The target was a DUF433 domain-containing protein from Bryobacterales.

Target sequence: MASEHVEQREGVYYLPGTRVSLDSIVYAFREGCSPESIREDFEGLTLARVYGAIAFYLDHQADIDAYLAQRKERWAELERQGTSASPDLQARLERARGSVPFPR

Starting nanobody, numbered sequentially along the chain: QVQLQESGGGLVQPGSSLRLSCAASGFPIFIFPTHWVRQAPGKGPEWVSIIHPLSGGKNYATSVKGRFSISRDNPSKTLYLQMNSLRPEDSAVYYCARDDSDPFLDPGPSPKFYRGQGTQVTVSS

Predicted structure:
């Protein structure tokens, strides 16, 4: 399903030209967040982009709900792998970059 | 802008409880994996706990399992760490962190952690 409001990369829907998934917008919308609040929570989004994503969702609701359910199940599998003792997570923390790096 | 601010640390005796808070802004806290991480003087960062997006599934480092509890309040964009039965080895600066490696962002080649300034927890007699 093609639209100016979404782009698909490797089977995942994103807001065009952004790192923000359609999932993020839809889940925030389902929680009752206003489009204005959603825009504030994601840098680089315009209000028009947010409303466009919501409109796309509402126009394709059955298909997108099925898509989200499938992705949620895949994520639940990854959560069951655990992260507490994972060498990968600890190594990522020691290399971490962000707004403020962890002290050495 | 993504910002995180930790609070609630202090000086307490062994066996005490303490509740840390993390105020988040610039992102919806329930959509990203969020963590508590601690760092004692002269040591590298040590992962403490995670709360997963949406489901709220939780996990803990072996050293704190059964004593610490992570939670979040989505309306207030606040992450919590309840620390019970505190020990001297729990003394550290505690940071909350947002993890960009979740499926709700395109993470790119080098996913990031964002953290605040930290809050000091000191457990001594």
């Amino acid at each position: 399903m093609a639209s100016e409001h979404v782009e698909q990369r490797e089977g995942v829907y994103y807001l065009p030209g952004t790192r923000v998934s359609l999932d993020s917008i839809v889940y925030a919308f389902r929680e009752g967040c206003s489009p204005e609040s959603i825009r504030e929570d994601f840098e680089g989004l315009t209000l028009a982009r947010v409303y466009g994503a919501i409109a796309f969702y509402l126009d394709h609701q059955a298909d997108i709900d099925a898509y989200l359910a499938q992705r949620k199940e895949r994520w639940a599998e990854l959560e069951r792998q655990g992260t507490s003792a994972s060498p990968d997570l600890q190594a990522r923390l020691e290399r971490a970059r962000g707004s403020v790096p962890f002290p050495r | 802008q993504v910002q995180l601010q930790e609070s609630g640390g202090g000086l307490v005796q062994p066996g005490s409880s303490l509740r840390l808070s993390c105020a988040a802004s610039g992102f919806p806290i329930f959509i990203f994996p969020t963590h508590w991480v601690r760092q004692a003087p002269g040591k590298g960062p040590e992962w403490v706990s995670i709360i997963h997006p949406l489901s709220g599934g939780k996990n803990y480092a072996t050293s704190v399992k059964g004593r610490f509890s992570i939670s979040r309040d989505n309306p207030s964009k606040t992450l919590y760490l309840q620390m019970n039965s505190l020990r001297p080895e729990d003394s550290a600066v505690y940071y909350c962190a947002r993890d960009d490696s979740d499926p709700f962002l395109d993470p790119g080649p080098s996913p990031k952690f964002y953290r605040g300034q930290g809050t000091q927890v000191t457990v001594s007699s």

Every structure and every effect on binding described here came from a computational prediction, and none was measured.

The first variant, D102S, increased predicted affinity and became the baseline. In the binder's CDR3, Asp102 had rested against target Trp75, whereas serine made no lasting contact. Removing a charge beside an aromatic ring may have helped, since no new interaction explained the gain.

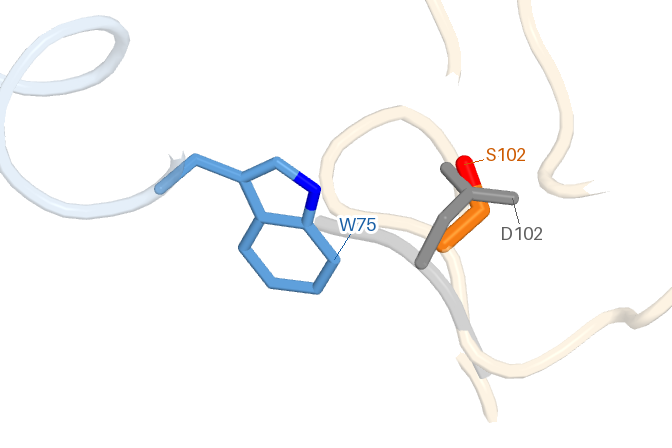
D102S beside target Trp75, with the old side chain gray, the new one orange and target residues blue. The close-ups each come from a single predicted structure, whose polar contacts are dashed; the discussion ignores those that don't recur across predictions.

P28E+S55N+S102D+D106N was computed to be strongly unfavorable. Binder Pro28 had contacted target Asp41 and Phe42, Ser55 had hydrogen-bonded to target Glu79, and Asp106 had formed a salt bridge with target Arg9. The variant could not be placed reliably, so its contacts offered no explanation, although it did reverse the earlier helpful edit.

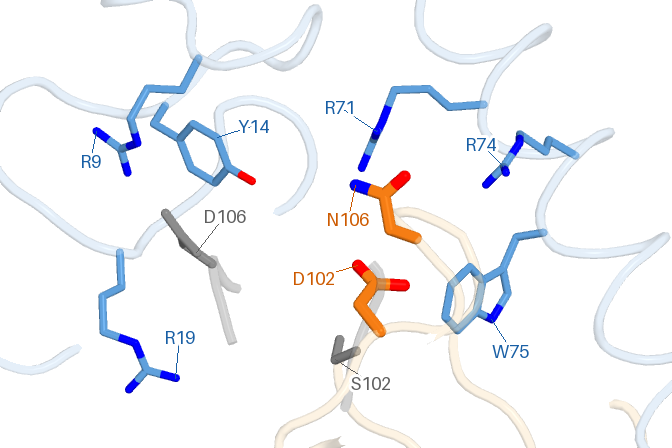
D106N and S102D laid onto the earlier pose, near target Arg9, Tyr14, Arg19 and Trp75.

I31L+G108A was expected to enhance affinity, and both edits were kept. In CDR1, Leu31 met target Ser24 just as isoleucine had, while Ala108 in CDR3 newly grazed target Arg19. Binder Asp106 gained a hydrogen bond to target Tyr14, and Leu105 lost target Val20. CDR3 may have settled differently, but neither edit could be credited alone.

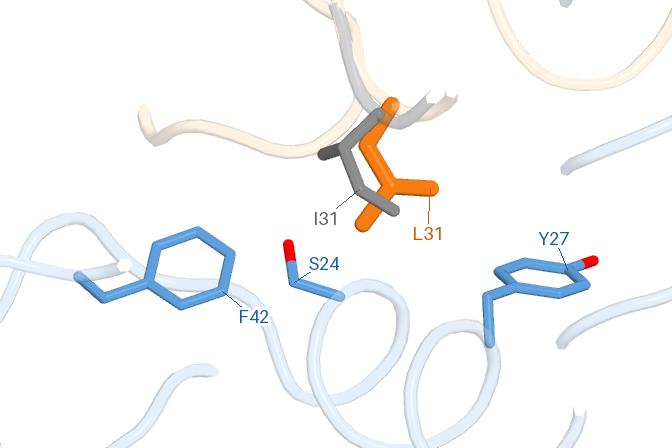
I31L with target Ser24, Tyr27 and Phe42.

With F27R+P53Y, predicted affinity decreased sharply. Binder position 27 traded a faint contact with target Asp41 for packing against Phe42, and Tyr53 in CDR2 reached target Trp75 and Glu79. However, the binder's framework Trp47 lost its hold on target Gln90 and Leu93, suggesting that the new loop contacts came at a cost elsewhere.

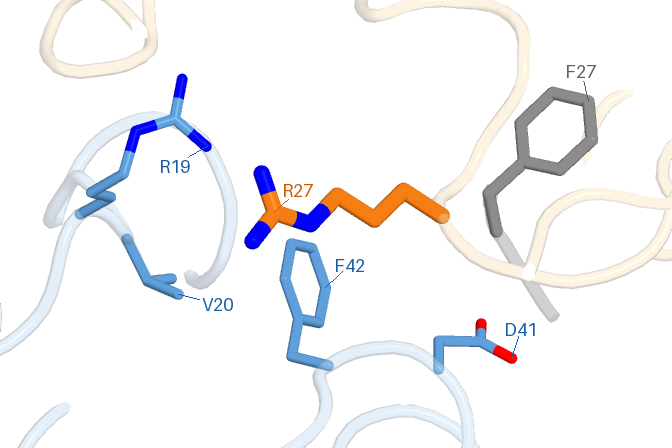
F27R with target Arg19, Val20, Asp41 and Phe42.

P103G+L105G+K112I+F113A was predicted to be very harmful. The glycines loosened CDR3's contacts with target Trp75 and Arg19. Binder Phe113 had lain against target Leu89, Arg92 and Leu93, which alanine no longer reached, although Ile112 picked up Leu93. Stripping nonpolar surface from several sites probably outweighed that replacement.

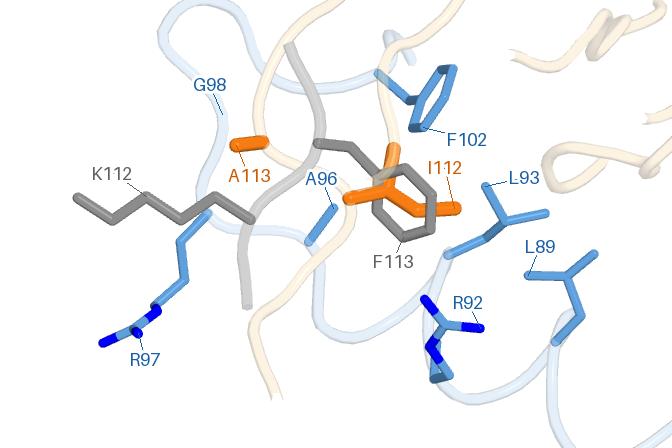
F113A and K112I among target Leu89, Arg92, Leu93 and Arg97.

P103G+F104P was expected to reduce affinity greatly. Binder position 103 lost target Trp75 and a backbone hydrogen bond to Arg71. Binder Phe104 had contacted target Asp23 and Tyr27 and bonded through its backbone to Ser21 and Ser24, but proline made only glancing contacts. Proline lacks an amide hydrogen and restricts the backbone, so shifting it along the loop plausibly distorted this segment.

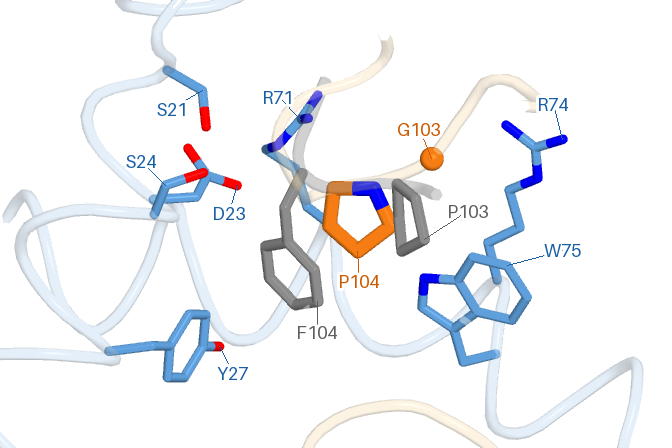
F104P and P103G near target Ser21, Tyr27, Arg71 and Trp75.

For D99L+P103T, the computed effect was highly unfavorable. Binder Leu99 found target Leu89 and Leu93 but gave up aspartate's salt bridge to Arg92, while Thr103 only brushed target Trp75. The added hydrophobic contacts apparently did not repay these losses, though the cost could not be divided between the edits.

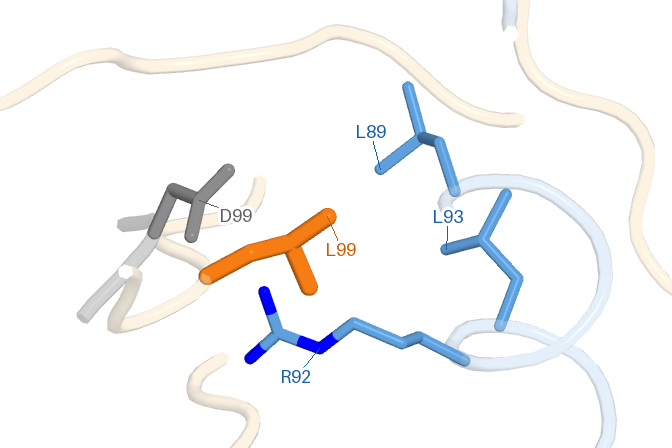
D99L with target Leu89, Arg92 and Leu93.

L105G alone decreased predicted affinity. The binder's leucine had leaned on target Arg19, which glycine scarcely reached, and neighboring binder Phe104 lost its backbone hydrogen bonds to target Ser21 and Ser24. The leucine therefore seemed both to provide contact and to steady the adjacent backbone.

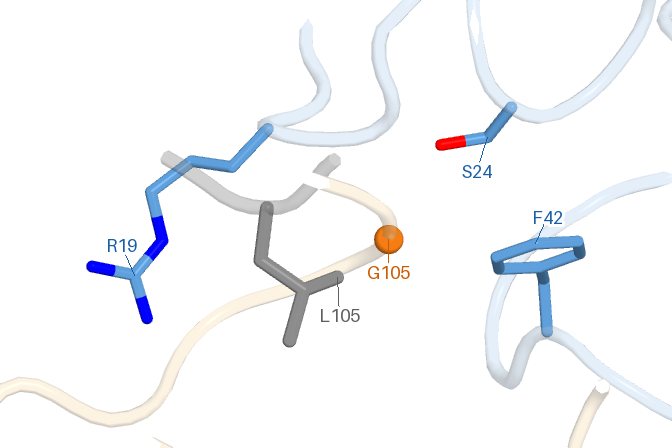
L105G with target Arg19, Ser24 and Phe42.

G26N was predicted to be harmless, leaving affinity about the same, and was not carried forward. Both glycine and asparagine only skimmed target Glu40 and Asp41, as might be expected at an interface's rim. Binder Trp47 lost its backbone bond to target Gln90 without evident cost.

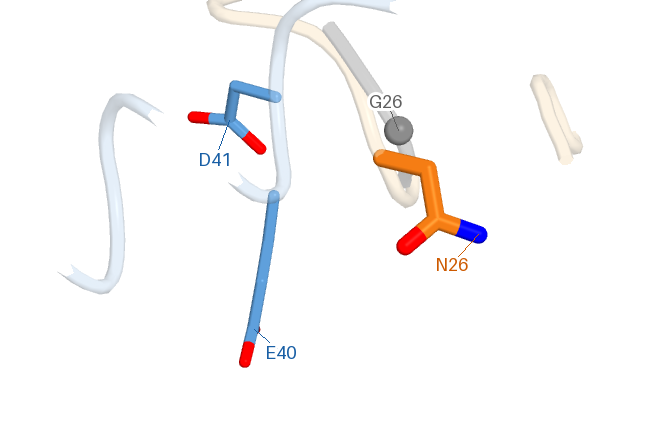
G26N beside target Glu40 and Asp41.

F104E was computed to be unfavorable. The binder's glutamate kept a backbone bond to target Ser21 and touched Trp75, but lost the other backbone bonds and the ring's contacts with target Asp23 and Tyr27. A negative charge was probably a poor match for this partly aromatic, partly acidic surface.

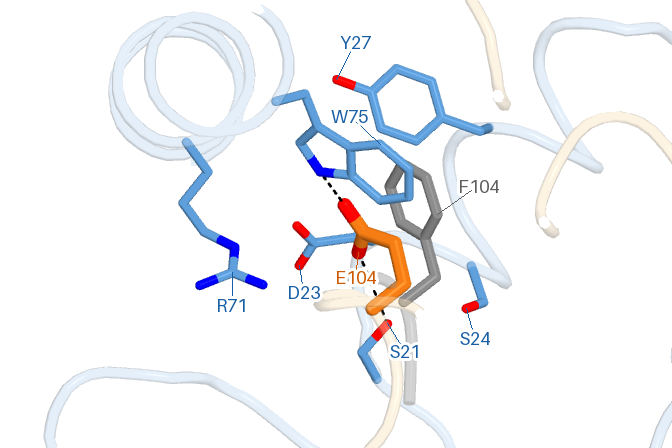
F104E among target Ser21, Asp23, Tyr27 and Trp75.

L54G+F104V+L105Y+K112Q was expected to reduce affinity. Binder Gly54 and Val104 both lost target Tyr27, and Gln112 no longer lay against target Arg97 and Gly98, although Tyr105 covered target Arg19 and Val20. The binder also shifted, shedding framework contacts with target Phe102 and Pro103, so the damage could not be traced to one site.

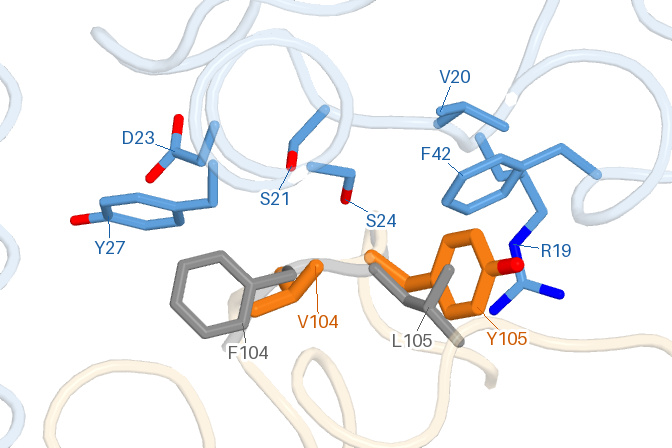
F104V and L105Y near target Arg19, Val20, Ser21 and Tyr27.

Predicted affinity also fell with L31Y. The binder's leucine had contacted target Ser24, whereas tyrosine reached Tyr27, Ala28 and Phe42 and hydrogen-bonded to the Ala28 backbone. Meanwhile binder Phe30 lost target Tyr27 and Ala28. The larger ring appeared to displace its neighbor, showing how a residue can gain contacts at the design's expense.

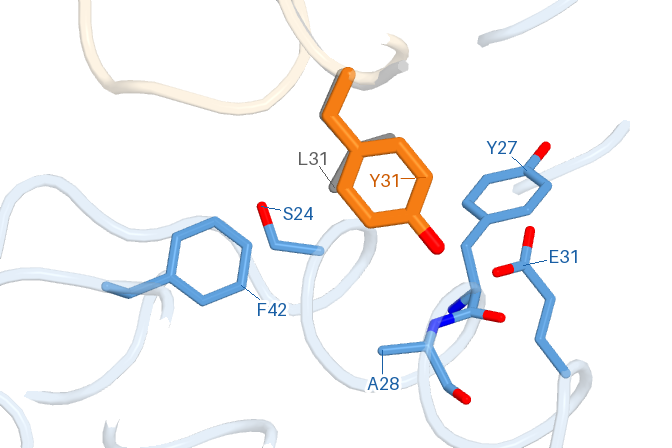
L31Y with target Ser24, Tyr27, Ala28 and Phe42.

P103G, now on its own, was predicted to be harmful. Glycine kept neither the binder proline's packing against target Trp75 nor its backbone bond to Arg71. Proline's rigid ring suits an aromatic face, and its loss probably contributed to the earlier results involving this position.

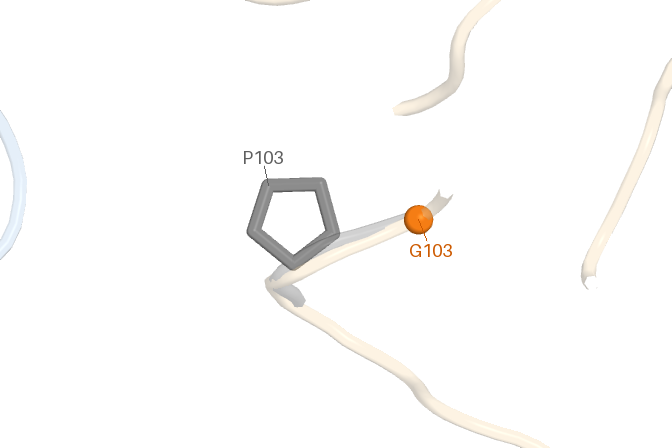
P103G with the old binder laid onto the new pose and no target residue near enough to draw.

P28H+L54F+S101E+D106P increased predicted affinity, and all four edits entered the baseline. Binder His28 hydrogen-bonded to target Asp41, which proline had merely touched, and reached Cys33 and Ser37. Binder Phe54 kept target Tyr27 while spreading onto Asp23 and Ser24, and Glu101 lay against the oppositely charged target Arg92, which serine had hardly reached.

There were costs as well. Binder Pro106 retained target Tyr14 and a backbone bond to Arg19 but gave up the Arg9 salt bridge, and binder Pro103 lost its bond to target Arg71. Broader packing may have compensated, although no single edit's contribution was isolated.

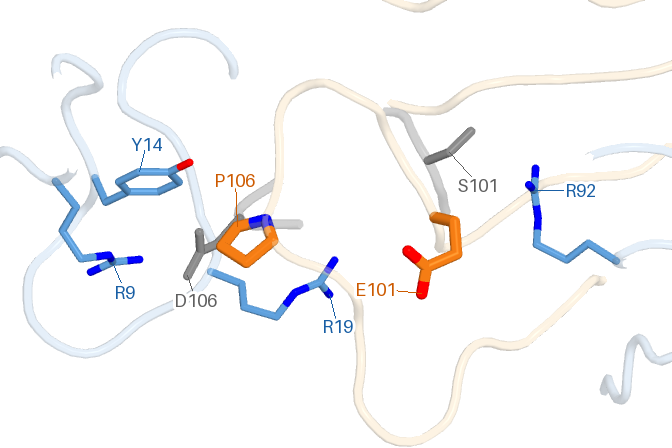
D106P and S101E with target Arg9, Tyr14, Arg19 and Arg92.

Against this baseline, H52Y+F54L+G57S+P109L was computed to be severely unfavorable. Binder Tyr52 gained a hydrogen bond to target Ser84 but lost Trp75, and Leu54 retreated to target Tyr27 alone. Binder Ser57 and Leu109 made no stable contact. The pose moved and binder His28 lost its backbone bond to target Asp41, suggesting that changes in CDR2 had spread to CDR1.

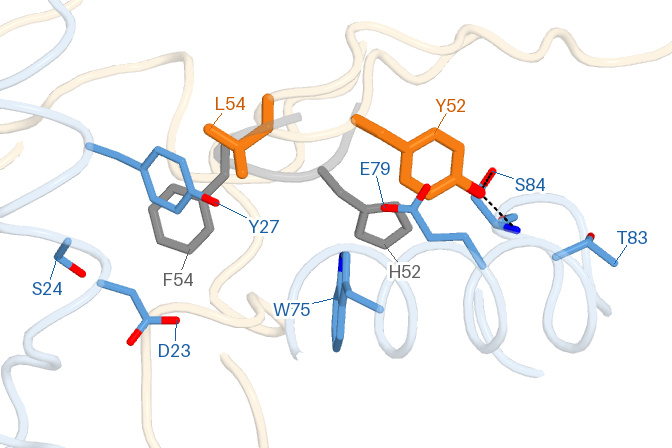
F54L and H52Y near target Asp23, Tyr27, Trp75, Glu79 and Ser84.

F54R+P103L brought a large decrease in predicted affinity. Binder Arg54 held target Tyr27 but not Asp23 or Ser24, despite a charge that might have suited the aspartate, and Leu103 left target Trp75. Both edits replaced a ring with a flexible chain, and either or both may have been responsible.

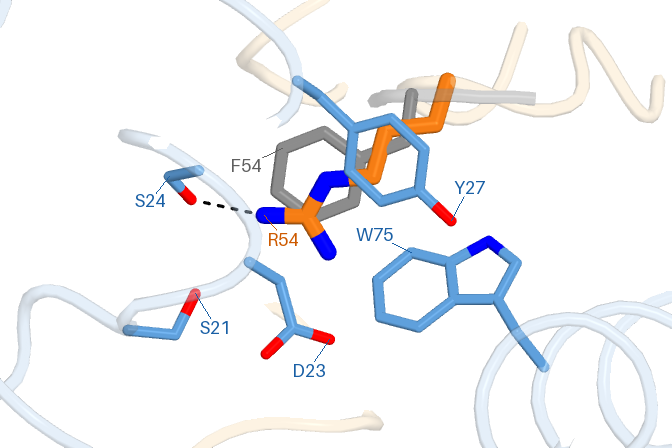
F54R among target Ser21, Asp23, Ser24, Tyr27 and Trp75.

The best design carried P28H+I31L+L54F+S101E+D102S+D106P+G108A. Its predicted affinity was far above the starting nanobody's, and its interface was modelled with moderate confidence.

Final sequence: QVQLQESGGGLVQPGSSLRLSCAASGFHIFLFPTHWVRQAPGKGPEWVSIIHPFSGGKNYATSVKGRFSISRDNPSKTLYLQMNSLRPEDSAVYYCARDDESPFLPPAPSPKFYRGQGTQVTVSS

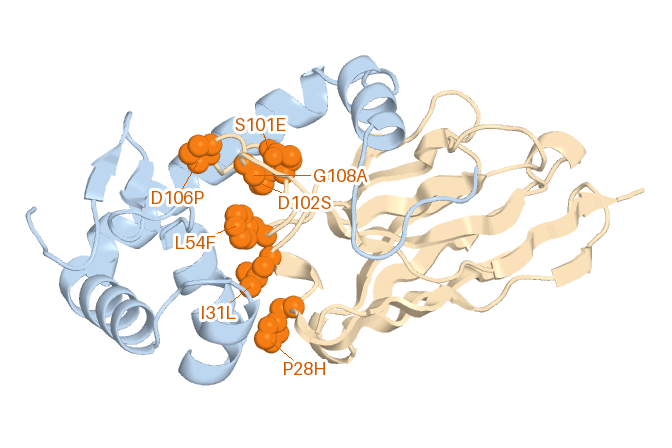
The final complex, with the target pale blue, the binder pale orange and side chains that differ from the start as orange spheres.

Overall, the predictions favored a binder that covered the target surface from Asp23 to Phe42 with rings and nonpolar side chains: Phe30, a moderately sized Leu31, Phe32 and an aromatic Phe54, alongside a hydrogen-bonding His28. In CDR3 they favored a rigid Pro103 and an aromatic Phe104, both finally against target Trp75, with Leu105 on target Arg19 and a small, neutral residue at binder position 102. Acidic Asp99 and Glu101 faced target Arg92, and Phe113 joined framework Val37 and Trp47 around target Leu93, although none of these was tested alone.

The predictions disfavored glycine at binder positions 103 and 105, glutamate at 104 and tyrosine at 31, as well as combinations that removed Phe54, Asp99 or Phe113. The salt bridge to target Arg9 was dispensable in the final combination, whereas new contacts tended not to pay when they came with the loss of established ring packing.